Biochemist: A lone tyrosine stands out at this site, amid aliphatic side chains and a scattering of charges. It belongs to our target, a PaREP1 family protein from Staphylothermus.

The target sequence: MPKIIKNIDKIIHHLRLALGKMEVARNAYKKHKQTRGLDMLTIVSALHGIPINHAILAEIYISSSNKEIDKSIKLLSKLEKNLLKNNQALHARYRKDLLELMNLMQLARNTSSIEEKYEIISRTISELSEFRNALEKYNI

The starting design, a 78-residue minibinder: DREELERSFAVKEAIHRGMEAALREVLSELEELLASVDDDDEEEKERVRRYMNLVLRLIPLTEEEFRRAVRAFLRALA

Here is the predicted structure of the unmutated complex.
């Protein structure tokens, strides 16, 4: 069905957005570490009592990445419910794959390390793409 | 000493240019983040805008500080 494939592609889209936001967070954190917090943004912010620096920017991007992961989790849950309702045999066949994907998304959501989170999101996208390819055979 | 005043001002100008560049780079990044937020997620849009507004407040403050330094430099040369 093109509907299930469209839903998988939507999940992948949100995970790719999450991945891109983690890349920006990594770069912001790198700027903060390389300058030991003495970069121009931090200095000008401190001079005027306005609380922003590259570490704060990294956290903003991580929070936004988490929102994308949350959307992916909701979409995957909806996809599983629809599959169970409409095609119990196919759900049974891929039940372990769906559980593994959900576990990866939850792990990504709860991981605080930028590098680990990036890698888990990337792994999830790869496994979701394999799942997509497997489902294309059924034309559902 | 005129030469010393000119060197001191050049340092202040370089610092100002660095601050302006840093602020504008951050603003550009936040604009891209705002563009990535779902159109119907007004809560997240407003959150990103709050950080953009912090950066936007810093720009005129740094410009005012630099204008004050220019006036002081010109007075010292007179």
């Amino acid at each position: 069905m093109p509907k299930i494939i469209k839903n998988i592609d939507k999940i992948i889209h949100h995970l790719r957005l999450a991945l891109g936001k983690m890349e920006v967070a990594r770069n912001a954190y790198k700027k903060h570490k390389q300058t030991r917090g003495l970069d121009m943004l931090t200095i000008v912010s401190a001079l005027h009592g306005i609380p922003i620096n590259h570490a704060i920017l990294a956290e903003i991007y991580i929070s936004s990445s988490n929102k994308e992961i949350d959307k992916s989790i909701k979409l995957l849950s909806k996809l599983e419910k629809n599959l169970l309702k409409n095609n119990q045999a196919l759900h049974a066949r891929y039940r372990k794959d769906l559980l593994e994907l959900m576990n990866l998304m939850q792990l990504a959501r709860n991981t605080s390390s930028i590098e680990e989170k990036y890698e888990i999101i990337s792994r999830t996208i790869s496994e979701l793409s394999e799942f997509r390819n497997a489902l294309e055979k059924y034309n559902i | 000493d005129r030469e010393e005043l000119e060197r001191s001002f050049a340092v202040k100008e370089a610092i100002h240019r660095g601050m302006e560049a840093a602020l504008r780079e951050v603003l550009s990044e936040l604009e891209e983040l705002l563009a990535s937020v779902d159109d119907d997620d007004e809560e997240e849009k407003e959150r990103v805008r709050r950080y953009m507004n912090l950066v936007l407040r810093l720009i005129p403050l740094t410009e005012e500080e630099f204008r004050r330094a220019v006036r002081a430099f010109l007075r010292a040369l007179a």

Structural biologist: That tyrosine is the target's Y61. The structures and binding changes we discuss are all computed, and none is measured.

Biochemist: Take S36→L, in the binder's first helix, where serine hydrogen-bonds to target K21. How is the mutant predicted to stack up against the starting design?

Structural biologist: Far behind, with no reliable binding pose. Leucine cannot make that hydrogen bond and may be too bulky there. The start remains the running best.

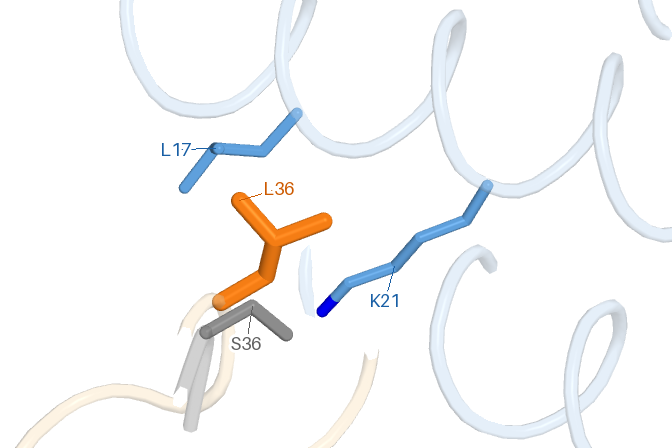
S36→L near target L17 and K21, with the old side chain gray, the new one orange and target residues blue. Here and below, any dashes link polar atoms that lie close in one sampled model; a bond that most other predictions lack is treated as absent in the text.

Biochemist: L30→A comes with L58→H. L30 rests on target L57, and L58, in the second helix, on target V44, S45, H48 and I50. Is this the better binder?

Structural biologist: No, it is predicted to be far worse, and its placement is uncertain. Both replacements remove a hydrophobic contact residue, so either could be responsible.

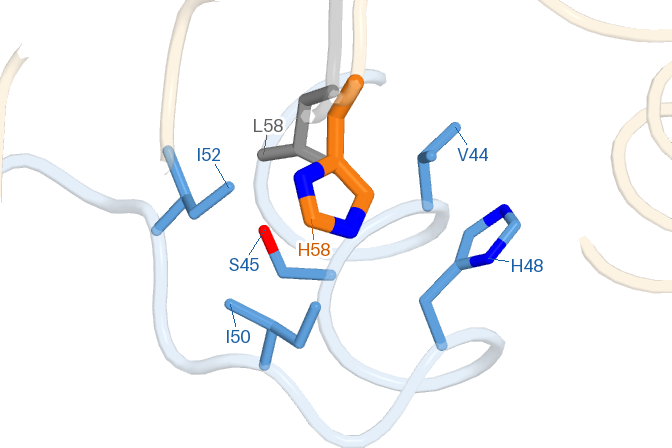
L58→H beside target V44, S45, H48 and I50.

Biochemist: M19→I and L33→T are both in the first helix. M19 touches target M40 and V44, and L33 touches target K21 and Y61. What is the net effect?

Structural biologist: A large predicted loss, without a trustworthy pose. Both new residues are beta-branched, which helices tend to dislike, but their effects cannot be separated.

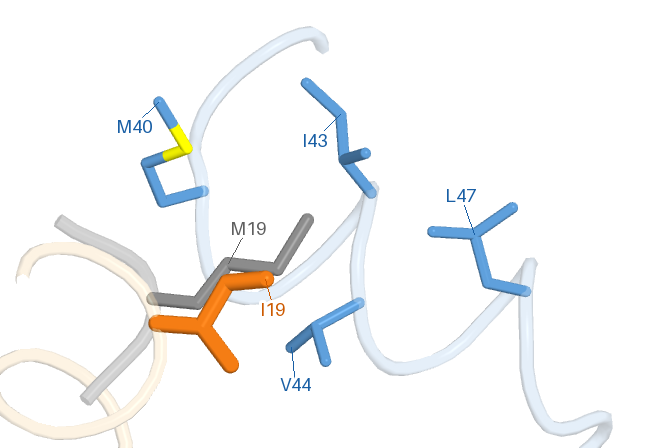
M19→I near target M40, I43, V44 and L47, with the mutant laid onto the earlier design's pose.

Biochemist: L23, in the same helix, only grazes target L41 and V44. What does L23→W do to binding?

Structural biologist: Predicted binding becomes much weaker, and no convincing complex forms. There is probably too little room for an indole ring.

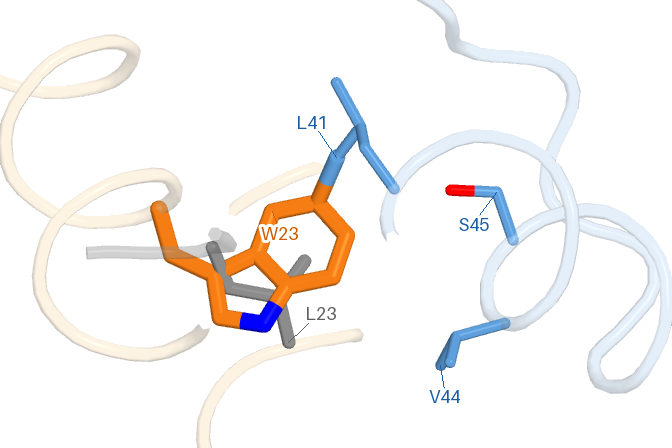
L23→W near target L41, V44 and S45.

Biochemist: E29→M replaces a first-helix glutamate that has a backbone hydrogen bond with target Y61. Does the mutant bind less well?

Structural biologist: No, it is predicted to bind far better. M29 keeps that bond and adds packing against target L57, while binder A22 now meets target L41. A flexible nonpolar chain likely suits this greasy surface better than a carboxylate, which is costly to strip of water. This becomes the running best.

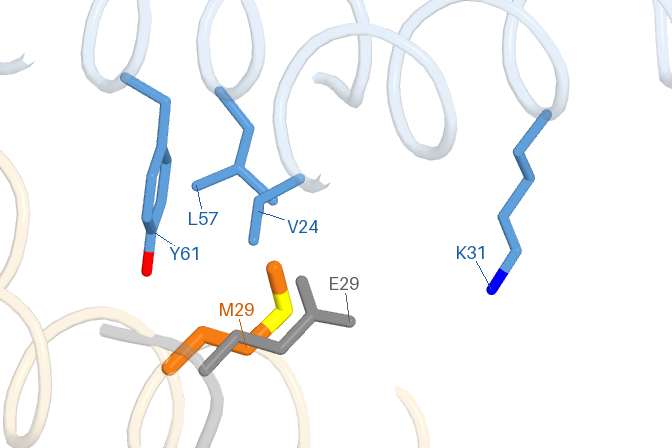
E29→M among target V24, K31, L57 and Y61.

Biochemist: Rate V26→Q with M29→K: helps, hurts or neutral? V26 lies against target L41 and L57, and M29 has the contacts you just described.

Structural biologist: The pair hurts predicted binding badly. Q26 touches target H54 and L57, and K29 keeps the backbone bond but leaves L57. Binder A22 and L23 lose their packing, although the second helix picks up target P51 and I52. Putting polar groups on a hydrophobic face is the likely cost.

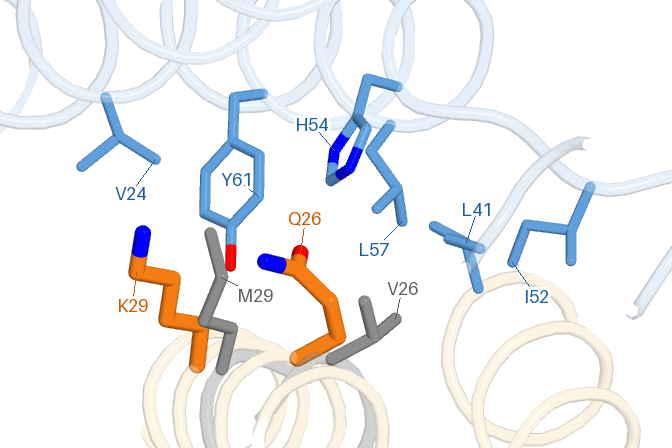
V26→Q and M29→K near target L41, H54, L57 and Y61.

Biochemist: V37→I is in the binder's loop, where valine makes no lasting target contact. How does it compare with the running best?

Structural biologist: Roughly level in the prediction, so it is not kept. Isoleucine finds no steady partner either. Binder D41 loses its salt bridge to target K67, and binder L58 its contact with target V44, apparently at little cost.

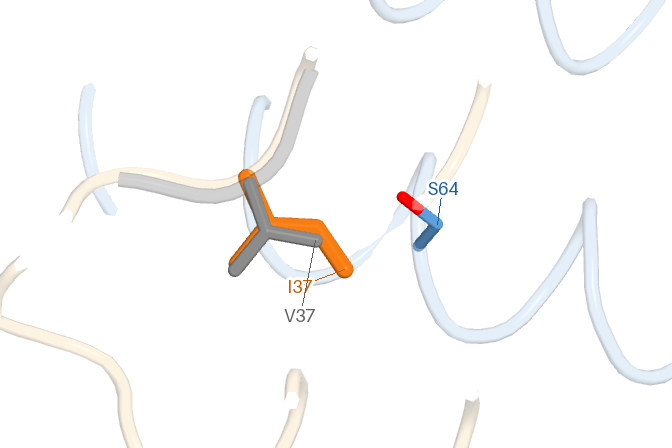
V37→I near target S64.

Biochemist: M19→A shortens the side chain lying on target M40 and V44. Is that predicted to be a better binder?

Structural biologist: No, it is comparable, and methionine stays. Alanine hardly reaches either residue, and binder L23 and T62 come off target V44. Methionine's packing seems to contribute little.

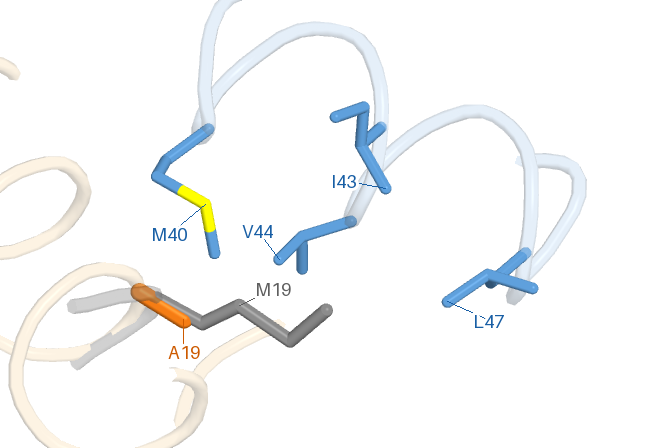
M19→A facing target M40, I43, V44 and L47.

Biochemist: What is the net effect of L33→P with Y51→H? L33 sits against target Y61, and Y51, in the second helix, covers target I56 and I60.

Structural biologist: A large loss in predicted binding, with no dependable pose. Proline may disrupt the first helix, and histidine offers the isoleucines a smaller, more polar ring. Either might be enough.

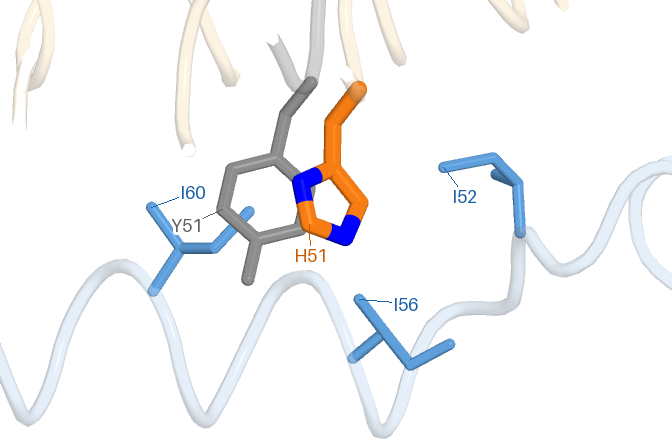
Y51→H beside target I52, I56 and I60.

Biochemist: V26→A trims the valine touching target L41 and L57. What is the consequence?

Structural biologist: Predicted binding becomes stronger, and this is the new running best. A26 retains only L41, so the contacts don't explain the gain. Alanine's preference for helices, or a closer fit, may contribute.

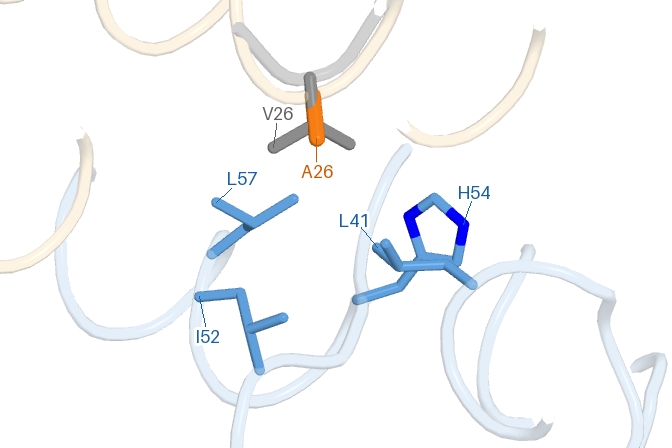
V26→A near target L41, I52, H54 and L57.

Biochemist: G18→I adds a side chain where the first helix just brushes target M40. Does it bind less well?

Structural biologist: Yes, by the prediction, even though I18 now packs against M40. The contact doesn't account for the loss; perhaps the branched side chain crowds the interface.

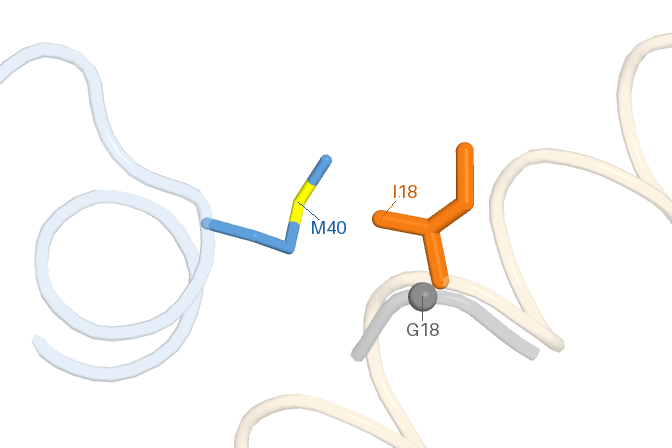
G18→I beside target M40.

Biochemist: How do you rate M19→F with L54→K? In the running best, M19 touches target V44, and L54, in the second helix, touches target I50.

Structural biologist: They help predicted binding, and both enter the running best. F19 spreads across target M40, I43, V44 and L47. K54 still lies along I50 and also hydrogen-bonds to the backbone of target P51. The ring plausibly covers a patch that methionine underuses, while lysine offers both a greasy stem and a polar tip. Neither can be credited alone.

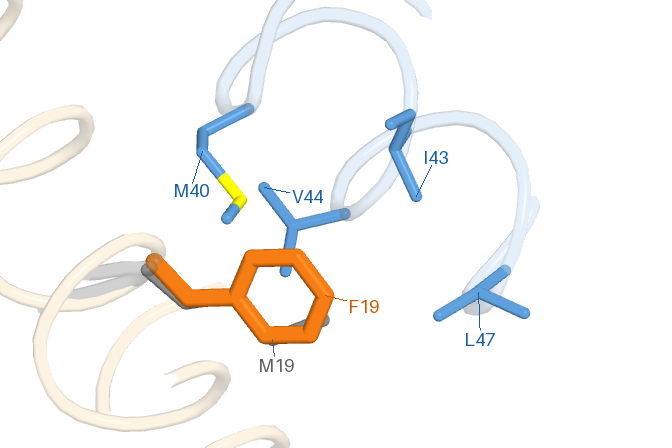
M19→F against target M40, I43, V44 and L47.

Biochemist: L33→W enlarges the leucine that now contacts target I60 and Y61. Where does that mutant stand against the running best?

Structural biologist: Far behind in predicted binding, with no credible pose. Tryptophan is probably too large. The threonine and proline mutants also fare poorly, consistent with a need for leucine's shape, though each carries a second replacement.

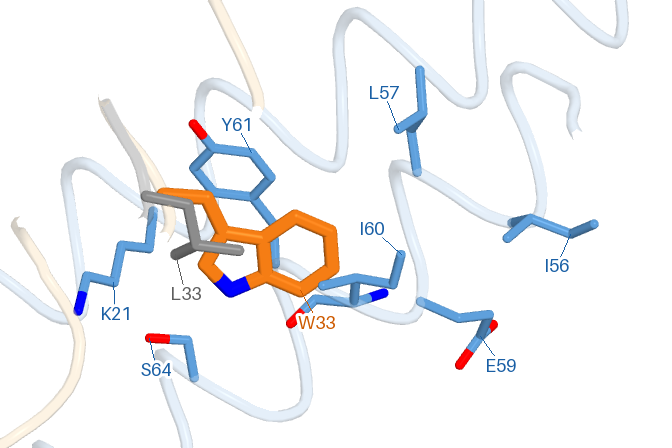
L33→W near target K21, I60 and Y61, with the mutant laid onto the earlier design's pose.

Biochemist: L58→A cuts back the leucine lying on target S45, H48 and I50. Is this a better binder?

Structural biologist: No, it is predicted to be worse. Alanine scarcely reaches H48 and I50. Binder K54 loses its I50 contact and its hydrogen bond, and binder Y51 leaves target I56. New packing on target P51, I52 and I60 doesn't compensate. Leucine seems to seat the second helix.

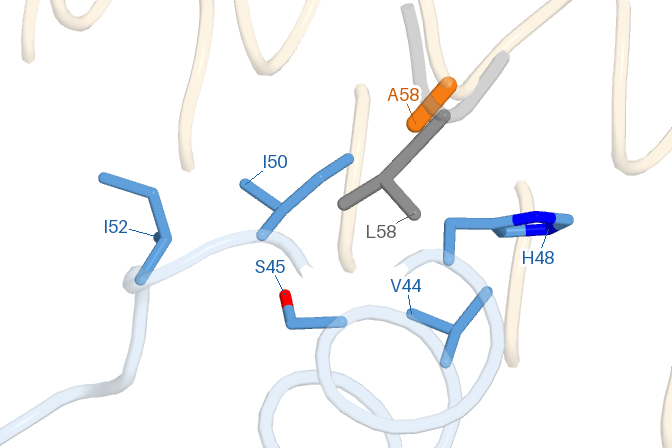
L58→A facing target S45, H48 and I50.

Biochemist: D38→W replaces a loop aspartate that forms a salt bridge with target K71. What is the net effect?

Structural biologist: Essentially none is predicted, so aspartate stays. Tryptophan lies against target K67, E68 and K71, and that packing may simply offset the lost charge pair.

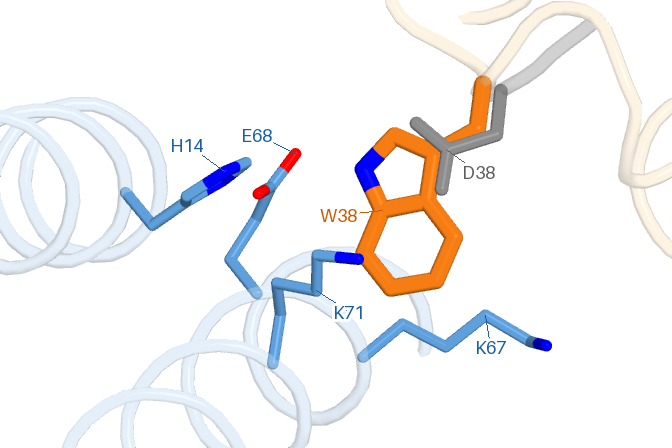
D38→W near target K67, E68 and K71.

Biochemist: What follows from L58→Y with L61→T? In the second helix, L58 contacts target S45, H48 and I50, and L61 also touches that histidine.

Structural biologist: Predicted binding becomes much weaker. Y58 packs against H48 and I50 and hydrogen-bonds to the H48 backbone, and T61 still touches H48. But as with alanine at 58, binder Y51 leaves target I56, and binder K54 trades its I50 contact and hydrogen bond for packing on target P51. Tyrosine may shift the helix, though threonine could share the blame.

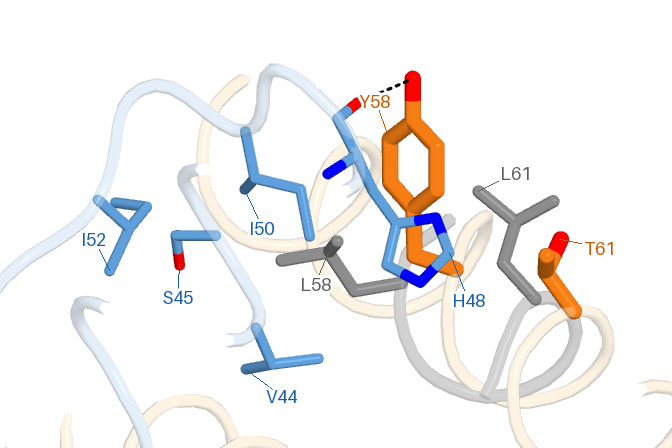
L58→Y and L61→T around target S45, H48 and I50.

Biochemist: Which design comes out best overall?

Structural biologist: The one carrying E29→M, V26→A, M19→F and L54→K. It is predicted to bind far better than the start, with a confidently modelled interface.

Its sequence: DREELERSFAVKEAIHRGFEAALREALSMLEELLASVDDDDEEEKERVRRYMNKVLRLIPLTEEEFRRAVRAFLRALA

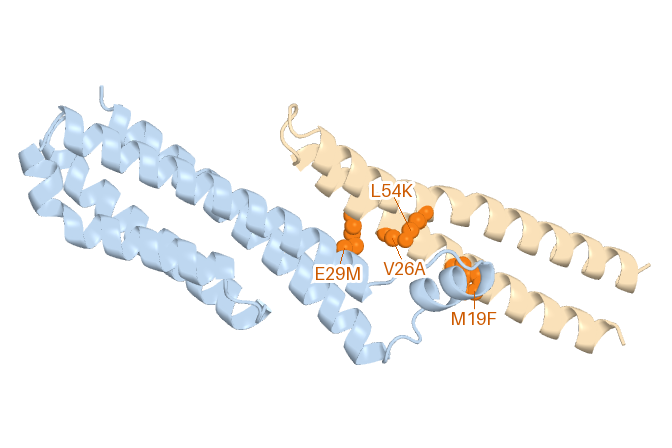
The final complex, with the target pale blue, the binder pale orange and side chains that differ from the start as orange spheres.

Biochemist: So what does this target want from a binder?

Structural biologist: The predictions favor closely fitted hydrophobic side chains on both helices. On the binder's first helix, that means methionine at 29 and leucines at 30 and 33 against target L57, I60 and Y61, with a small residue at 26 over target L41. On the second, it means leucine at 58 against target H48 and I50, with Y51 left covering target I56 and I60. Phenylalanine at 19, over the target's M40 to L47 patch, and lysine at 54, reaching the target's P51 backbone, are favored as a pair.

At the rim, the predictions favor keeping binder S36 for its hydrogen bond to target K21, while loop positions 37 and 38 appear more tolerant. They disfavor tryptophan at binder positions 23 and 33, isoleucine at 18, polar residues at 26 and 29 together, and alanine at 58. An added contact is no guarantee of better predicted binding, and fit seems to matter more than bulk.